The target is an ABM domain-containing protein from Actinomycetota: MAIAVLVDNPAGSQEVYEKVRAQLGLDAPPGGIFHAAGPSPNGGWRVMEVWESEEDARRFREERLMPAFDAAGVPRPPSPPEIWQLHNYMT

The starting binder is a nanobody (VHH): EVQLVESGGGLVQPGGSLTLSCAASGFSLRLREVAWYRQAPGKKRELVAFINIDDKASYMDSVKGRFTISRDNAKNSVYLQMNSLRAEDTAVYYCAAKWEGRWGPSWGQGTLVTVSS

Predicted starting complex, target first:
């Protein structure tokens, strides 16, 4: 069942986001369906994603995303993602 | 018809140079993020170089100082200048451009680079 991921990073910014993206590239990770990111209404940076499964999202976070933060020289987000099951999504 | 077409691959000796081109037709590369990837036989596809909409470039560690990505909006093209080529650079090289509305880029068909004596 597809799942949604929400990450709010108070220390995030467009600059930080782009540094990390430069490490990751443009390809969709296995199980990745949708990715959107922008300034959070509450300050900082917000990422919203849809994944085929929580396992795929967790694998990407651990194996690619967190190393990309490290490689970009930026602090990892301090909070875990919010995750919930989706009844439906459309793109 | 929307296409990305890579060209410029071929056989070259170690230490040689090649320029790869990625030309878009049916859409503009202006204000799009573009990346070069490569895939050697039996290996995972890997990100080689990335250029953002402000023409800021980044590279994988093993090609830094040897490869340069650049954009020419007048020709609707992105290039990869590859210098000091090594045997381990042998791969099919793919151009990829960011595509709105989905996770994942538009891909070209690839161009083969062989570095051999």
């Amino acid at each position: 069942m597809a799942i949604a991921v929400l990450v709010d990073n108070p220390a995030g910014s467009q600059e930080v986001y782009e540094k990390v993206r430069a490490q990751l590239g443009l390809d969709a990770p296995p199980g990745g369906i949708f990715h959107a990111a922008g300034p959070s209404p509450n300050g900082g940076w917000r990422v919203m994603e849809v994944w085929e499964s929580e396992e795929d999202a967790r694998r990407f976070r651990e194996e690619r995303l967190m190393p990309a933060f490290d490689a970009a020289g930026v602090p990892r987000p301090p909070s875990p993602p919010e995750i919930w099951q989706l009844h439906n999504y459309m793109t | 018809e929307v296409q990305l077409v890579e060209s410029g691959g071929g056989l070259v000796q170690p230490g040689g140079s090649l320029t790869l081109s990625c030309a878009a037709s049916g859409f503009s590369l202006r204000l799009r993020e573009v990346a070069w990837y490569r895939q050697a036989p039996g290996k995972k596809r890997e990100l080689v170089a990335f250029i953002n909409i402000d023409d800021k470039a980044s590279y994988m560690d093993s090609v830094k100082g040897r490869f340069t990505i650049s954009r020419d909006n007048a020709k609707n093209s992105v290039y990869l200048q590859m210098n000091s080529l090594r045997a381990e650079d042998t791969a099919v090289y793919y151009c990829a451009a960011k595509w709105e509305g989905r996770w994942g880029p538009s891909w070209g068909q690839g161009t083969l680079v062989t570095v051999s004596s």

The site includes a helical stretch of the target (Gln14, Glu18, Arg21, Ala22), the loop after it (Gly25 to Pro29, and Gly32), and strand residues Ile33 to His35 and Glu49 to Trp51. Numbering is sequential along each chain and follows no antibody scheme.

Each candidate is built on the running best and compared with it. All structures and binding effects are computed estimates that only experiments could confirm.

## Candidate 1: G104Y

Gly104, in the binder's CDR3, grazes target Leu26 and Ala28. If we introduce G104Y, the prediction is looser binding, so the starting design stays. No reliable pose emerges to explain why, though a rigid aromatic ring may fit poorly beside this loop.

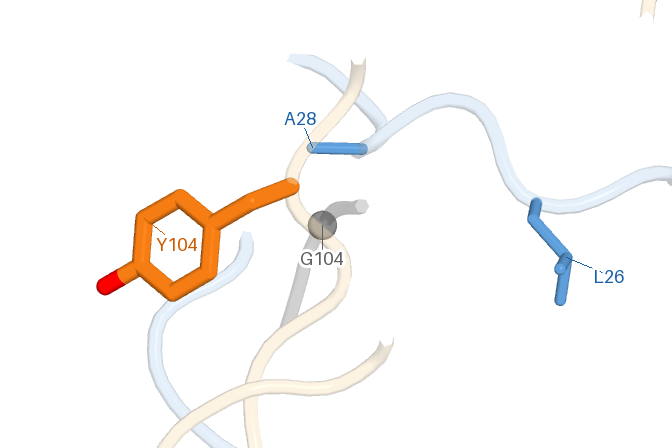
G104Y beside target Leu26 and Ala28, with the old side chain in gray, the new one in orange and target residues in blue. The close-ups each come from a single predicted structure, whose polar contacts are dashed; some don't hold up in repeat predictions, and the text doesn't count them.

## Candidate 2: V34A

Binder Val34, in CDR1, makes only faint contact with target Leu26. Following V34A, predicted binding is enhanced, and this becomes the running best.

Ala34 is just as marginal a contact, but binder Phe50 now reaches target Arg21, and binder Asn52 packs against and hydrogen-bonds to target Glu18. Binder Tyr37 loses its hold on target Asp27. The smaller side chain may let CDR2 settle toward the helix.

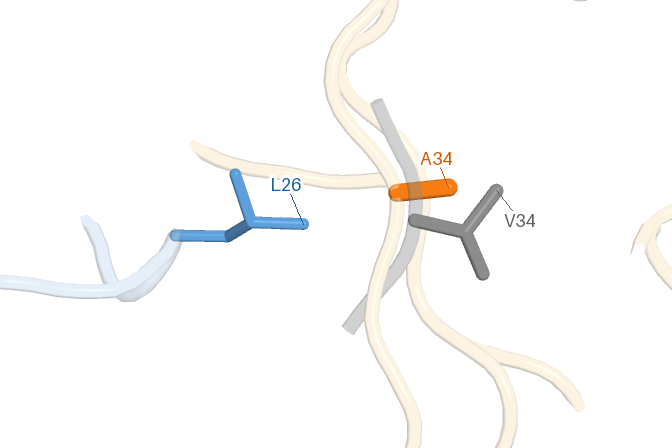
V34A beside target Leu26.

## Candidate 3: K56S+R102P+P105A

Binder Lys56 has no lasting target contact, Arg102 brushes target Ile33, and Pro105 rests on target Leu26 and Asp27. Variant K56S+R102P+P105A is predicted to be strongly affinity-lowering and is dropped. Its pose is uncertain. A proline at 102 might distort CDR3, but the three effects cannot be separated.

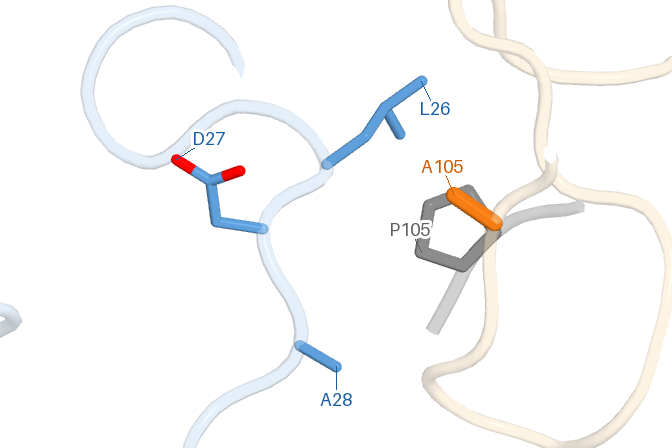
P105A beside target Leu26, Asp27 and Ala28.

## Candidate 4: W103T

Binder Trp103 lies against target Ala28, Pro29, Gly32 to His35, Glu49 and Trp51, and shares a backbone hydrogen bond with target Ile33. If W103T were made, binding would be expected to suffer, so tryptophan stays. The variant cannot be placed reliably; threonine is probably too small to cover the same surface.

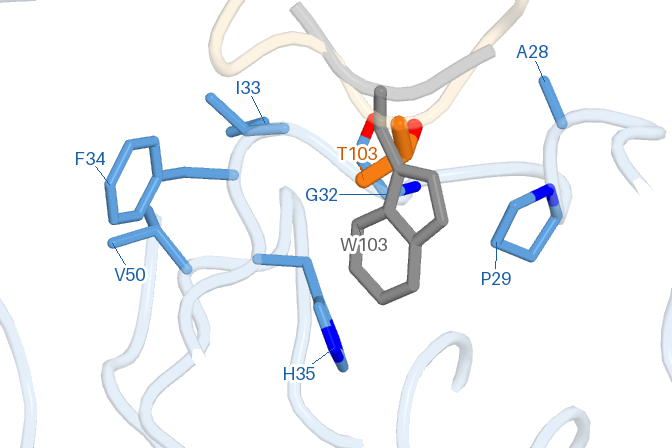
W103T among target Ala28, Pro29, Gly32 to His35 and Val50.

## Candidate 5: P105I

P105I replaces the binder proline that sits against target Leu26 and Asp27. By the model's reckoning, this variant is a weaker binder than the running best, and it is set aside. Without a dependable pose, we can only suspect that a bulkier, branched side chain suits the spot poorly.

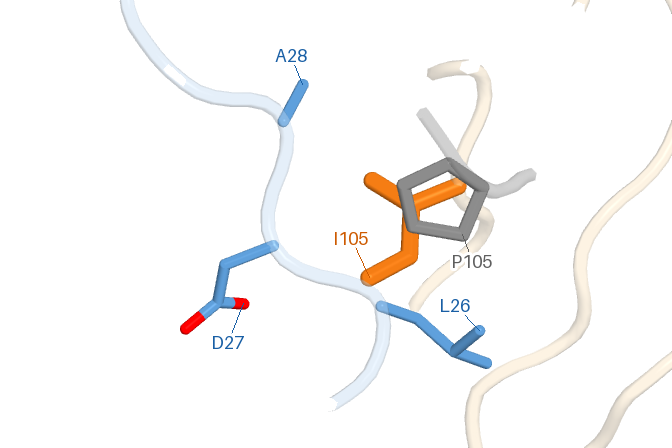
P105I beside target Leu26, Asp27 and Ala28.

## Candidate 6: N52S+D54Y+P105A

Binder Asn52 and Asp54 hydrogen-bond to target Glu18 and Gln14 respectively, while Pro105 meets target Leu26 and Asp27. The binder with N52S+D54Y+P105A is computed to be comparable to the running best, which stays.

Both hydrogen bonds disappear. Ser52 only grazes target Glu18, Tyr54 leans on target Gln14, and Ala105 keeps contact with target Leu26, though binder Phe50 loses it. New packing may offset the losses, as may relief of the repulsion between binder Glu33 and target Glu18.

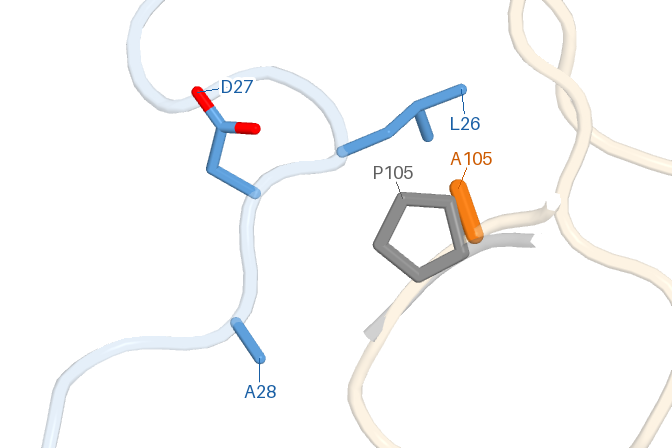
P105A with target Leu26, Asp27 and Ala28.

## Candidate 7: F50Y

Binder Phe50, in CDR2, lies across target Arg21, Ala22 and Leu26. If we introduce F50Y, modelled binding holds steady, and the replacement is not adopted. Tyr50 touches the same residues, suggesting that the ring does the work and the hydroxyl adds little.

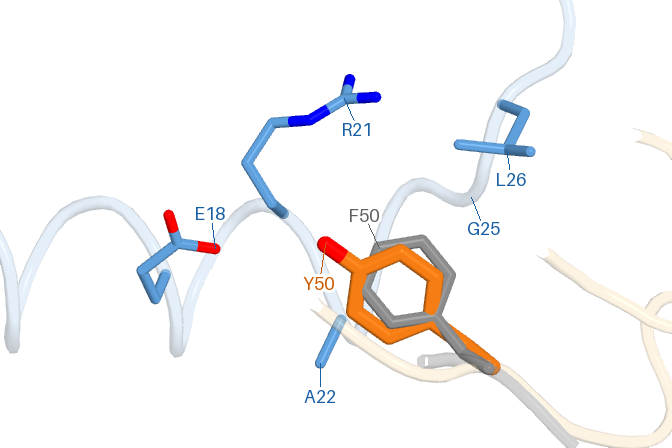
F50Y facing target Glu18, Arg21, Ala22, Gly25 and Leu26.

## Candidate 8: F50W

F50W enlarges that same ring over target Arg21, Ala22 and Leu26. Following this replacement, predicted binding is sharply reduced, and Phe50 stays. No trustworthy pose is found. Since tyrosine is tolerated, the broader double ring is probably the wrong shape for the space.

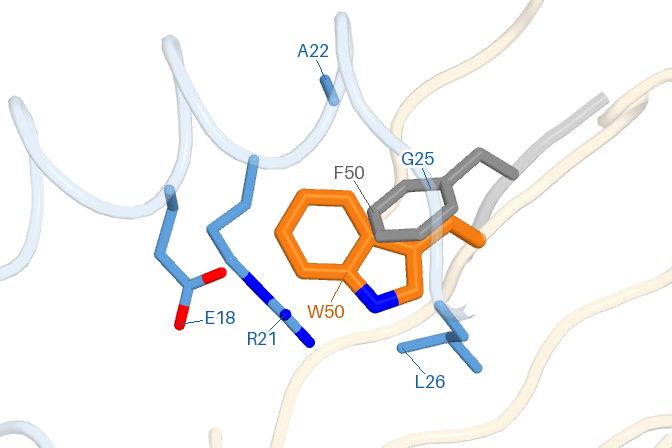
F50W facing target Glu18, Arg21, Ala22, Gly25 and Leu26.

## Candidate 9: E33G+R102G+G104H

Binder Glu33 forms a salt bridge with target Arg21, touches target Leu26 and sits near the like-charged target Glu18. Binder Arg102 skims target Ile33, and Gly104 skims target Leu26 and Ala28.

Variant E33G+R102G+G104H is modelled as severely affinity-lowering and is discarded. Losing the salt bridge is a plausible cause, but three replacements and an unresolved pose leave that open.

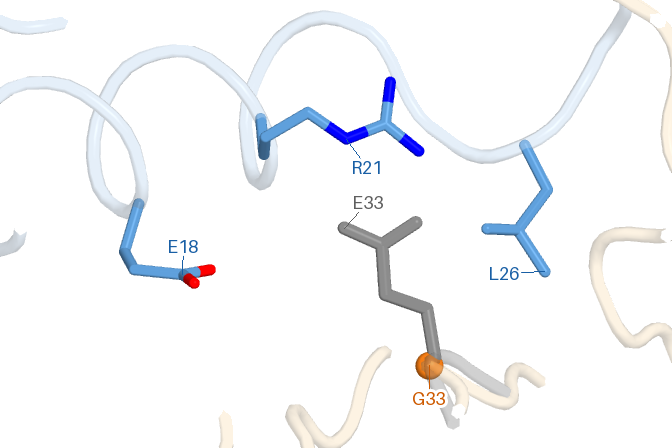
E33G, laid onto the earlier design's pose, with target Glu18, Arg21 and Leu26.

## Candidate 10: A34G+F50Y+S58G

Binder Ala34 and Ser58 lightly touch target Leu26 and Ala22 respectively, while Phe50 covers both and target Arg21. If A34G+F50Y+S58G were made, binding is predicted to be badly compromised, so the running best stands. No clear pose results. F50Y alone is tolerated, so suspicion falls on the glycines, which may loosen the binder's strands.

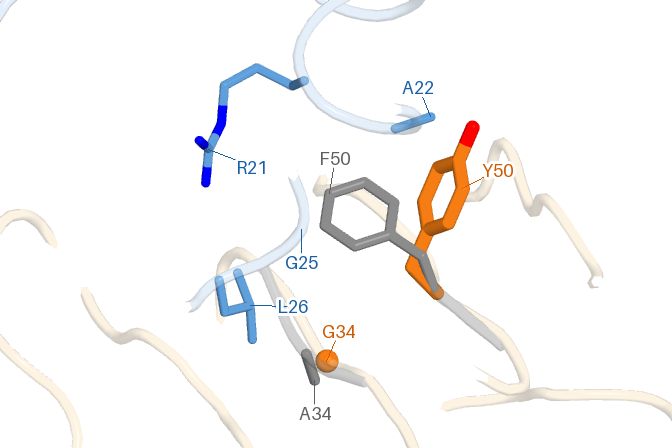
F50Y and A34G, laid onto the earlier design's pose, with target Arg21, Ala22, Gly25 and Leu26.

## Candidate 11: L31G

Binder Leu31, in CDR1, has no consistent contact with the target. By the model's reckoning, the L31G variant is a stronger binder than the running best, and it is carried forward with V34A. Gly31 makes no steady contact either, so the contacts do not explain the gain.

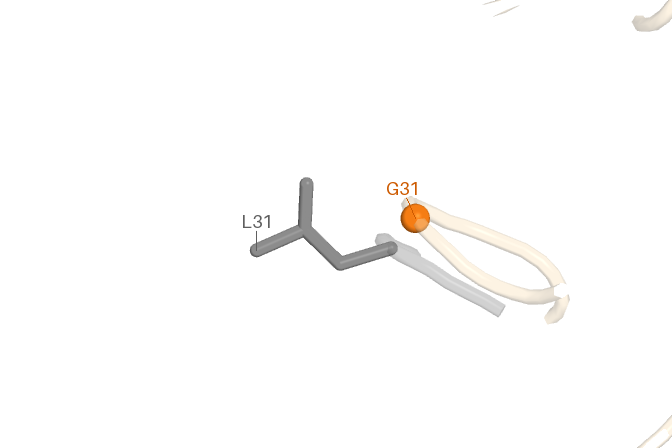
L31G, with no target residue close enough to draw.

## Candidate 12: K56R+K98R+G104R

Binder Lys56 has no regular partner, Lys98 grazes target Leu26, and Gly104 grazes target Leu26 and Ala28. The binder with K56R+K98R+G104R is a stronger predicted hit than the running best, and all three replacements carry forward.

Arg56 still lacks a partner, Arg98 sits near the like-charged target Arg21, and Arg104 packs against target Ala28. Flexible arginine may fit at 104 where tyrosine seemingly does not, but no single replacement can claim the gain.

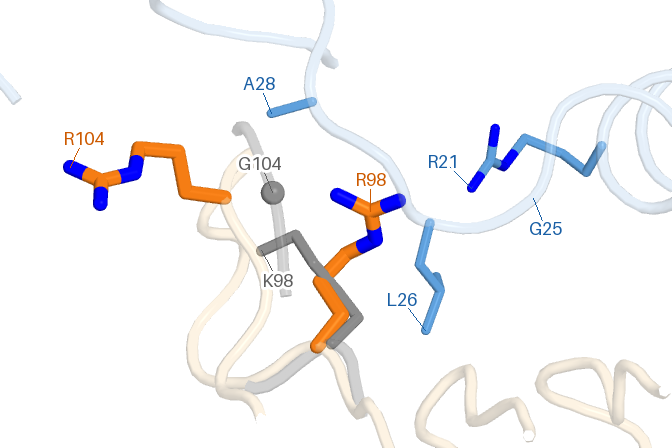
G104R and K98R with target Arg21, Gly25, Leu26 and Ala28.

## Candidate 13: F50L+S58Y+W103F

Binder Phe50 now covers target Arg21, Ala22, Gly25 and Leu26. Binder Ser58 brushes target Ala22, and Trp103 spans the target's loop and strands. If we introduce F50L+S58Y+W103F, we see far looser computed binding, and none of it is kept.

Tyr58 rests on target Ala22, but Leu50 loses target Arg21 and Leu26, and Phe103 falls short of target Glu49 and Trp51. Binder Arg98 gains a hydrogen bond to the target Leu26 backbone, while binder Asn52 loses its bond to target Glu18. Reduced coverage at 50 and 103 probably outweighs the additions.

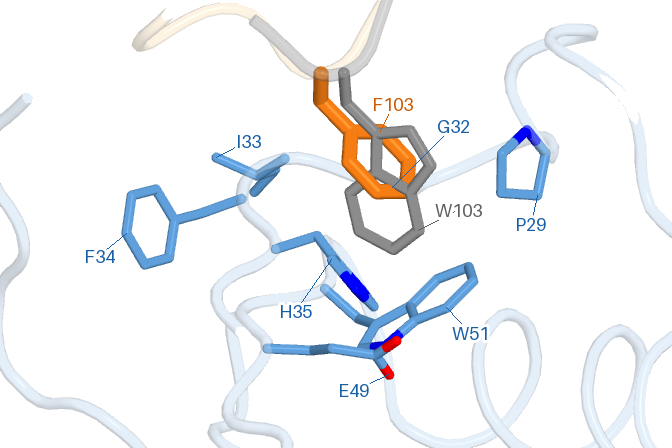
W103F among target Pro29, Gly32 to His35, Glu49 and Trp51.

## Candidate 14: A96Y

Binder Ala96, at the base of CDR3, sits against target Leu26. Following A96Y, predicted binding is greatly reduced, so alanine stays. There is no convincing pose, but tyrosine likely fills space that the target's leucine needs.

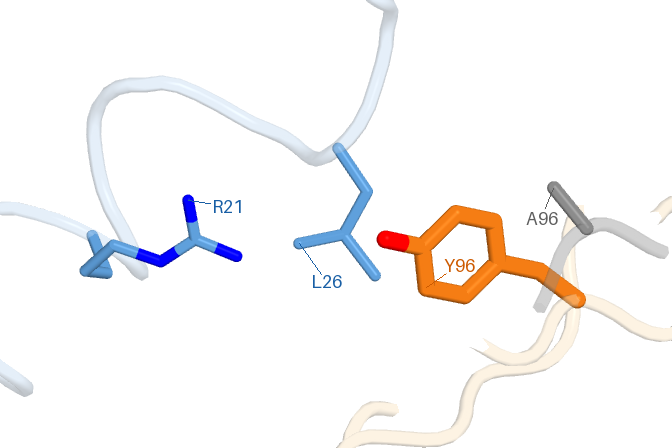
A96Y beside target Arg21 and Leu26.

## Candidate 15: R98G

Binder Arg98 holds a positive charge close to target Arg21. Variant R98G is predicted to be affinity-enhancing and becomes the running best.

Gly98 just grazes target Leu26, and binder Trp99 now packs against that leucine, while binder Arg104 loses its packing with target Ala28. Removing the side chain probably relieves repulsion and makes room for hydrophobic contact.

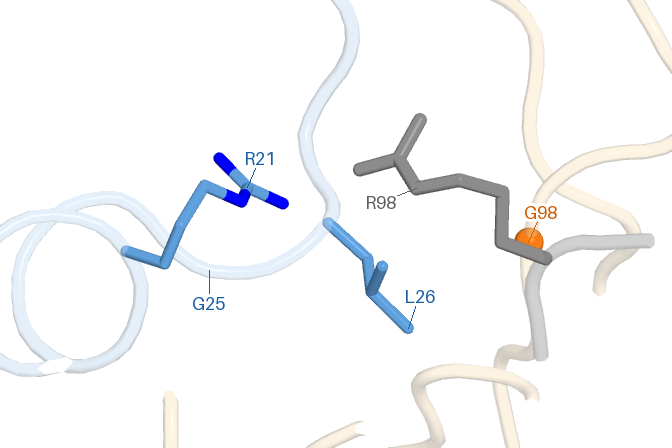
R98G beside target Arg21, Gly25 and Leu26.

## Candidate 16: A97I+W103Q+P105Y

Binder Ala97 skims target Leu26, Pro105 presses against it, and Trp103 covers the patch around target Ile33. If A97I+W103Q+P105Y were made, binding would be expected to fall steeply, so the running best is unchanged.

Ile97 remains marginal, Gln103 only brushes target Ala28, and Tyr105 finds no stable partner. Binder Trp99 also loses target Leu26. The combination appears to strip packing from both the strands and the loop.

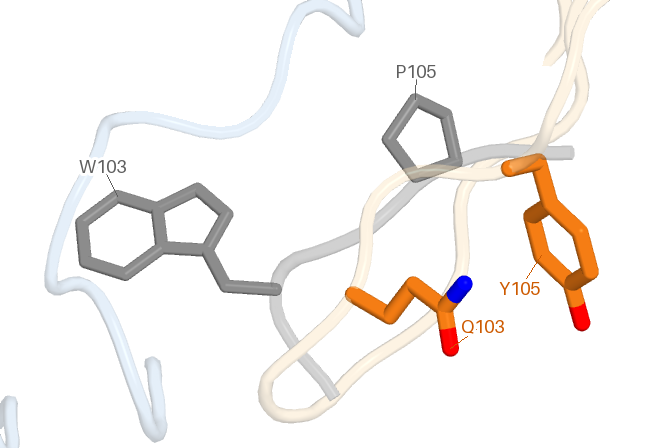
W103Q and P105Y, with the old binder laid onto the new pose and no target residue close enough to draw.

## Candidate 17: E33Y

Binder Glu33 pairs with target Arg21 and touches target Leu26, with the negative charge of target Glu18 nearby. By the model's reckoning, E33Y makes a much weaker binder than the running best, and it is rejected.

Tyr33 packs against all three and hydrogen-bonds to target Glu18, but the salt bridge is gone and binder Asn52 loses its contacts with that glutamate. These interactions seem worth more than added packing and reduced repulsion.

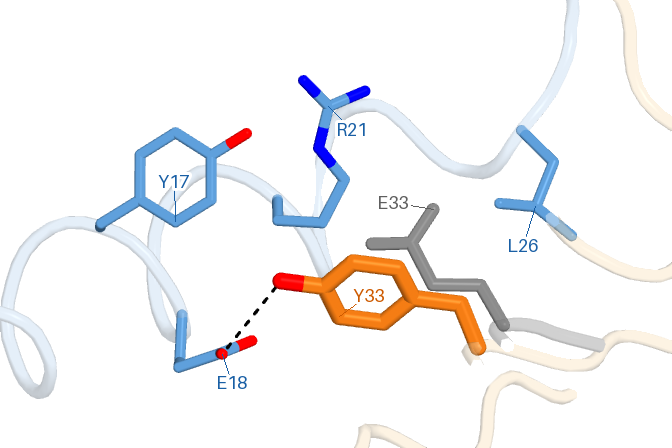
E33Y with target Tyr17, Glu18, Arg21 and Leu26.

## Candidate 18: E33I+W99V+G101I

Binder Glu33 supplies the salt bridge to target Arg21, Trp99 lies on target Leu26, and Gly101 just reaches target Thr91. The binder with E33I+W99V+G101I is a far weaker predicted hit than the running best and is not kept. Its placement is unclear, though losing both the charge pair and the aromatic packing is a reasonable explanation.

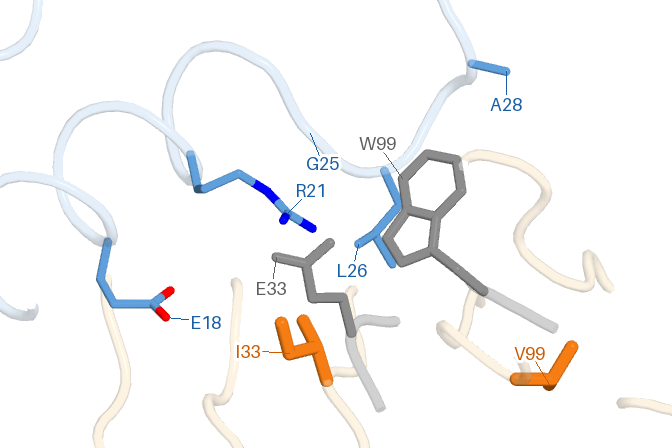
E33I and W99V with target Glu18, Arg21, Gly25, Leu26 and Ala28.

## Candidate 19: I53P

Binder Ile53, in CDR2, makes glancing contact with target Glu18. If we introduce I53P, the prediction is much looser binding, so isoleucine stays.

Pro53 keeps the glancing contact. Target Glu18 gains a salt bridge with binder Arg56 and is no longer close to binder Glu33, while binder Tyr37 loses the contacts it has regained with target Asp27. These changes do not explain so large a drop; proline may strain the CDR2 backbone.

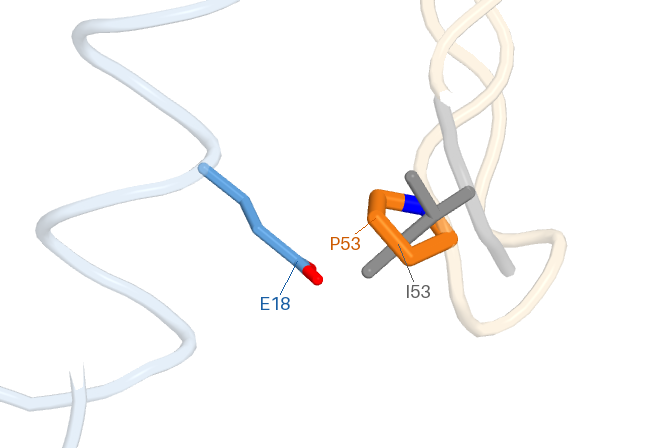
I53P beside target Glu18.

## The resulting design

The overall best is candidate 15, which carries L31G+V34A+K56R+K98G+G104R relative to the start. It is predicted to bind far better than the starting nanobody, with a confidently modelled interface.

Its sequence is: EVQLVESGGGLVQPGGSLTLSCAASGFSLRGREAAWYRQAPGKKRELVAFINIDDRASYMDSVKGRFTISRDNAKNSVYLQMNSLRAEDTAVYYCAAGWEGRWRPSWGQGTLVTVSS

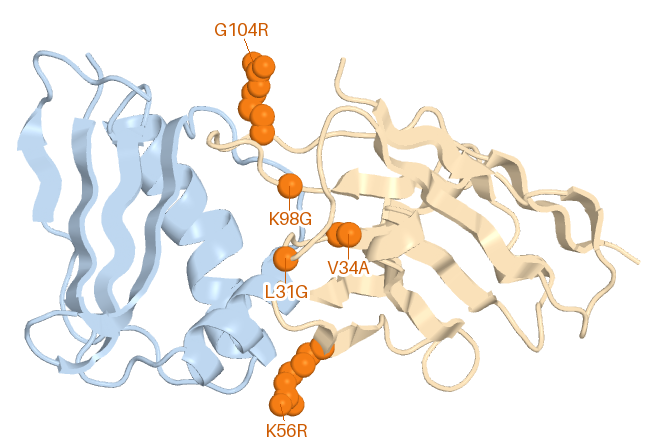
The whole final complex, with the target in pale blue, the binder in pale orange and side chains that differ from the start as orange spheres.

## What this target wants

The predictions favor a close hydrophobic fit around target Leu26, supplied by binder Ala35, Phe50, Ala96, Trp99 and Pro105. Position 50 suits a single aromatic ring, phenylalanine or tyrosine, while 96 and 98 do best small. At 103, they favor tryptophan, broad enough to reach from target Pro29 to Glu49 and Trp51.

Polar contacts surround this packing. The best supported is the salt bridge from an acidic binder residue at 33 to target Arg21. Binder Tyr37 hydrogen-bonds to the target loop's backbone and binder Arg45 pairs with target Asp27, though neither is tested by replacement. The hydrogen bonds from binder Asn52 and Asp54 appear more negotiable. Small residues at binder positions 31 and 34, glycine and alanine respectively, are favored despite little direct contact.

On the binder, the predictions argue against tyrosine at 33, 96 or 104, tryptophan at 50, proline at 53, arginine at 98, isoleucine at 105, and shrinking Trp103.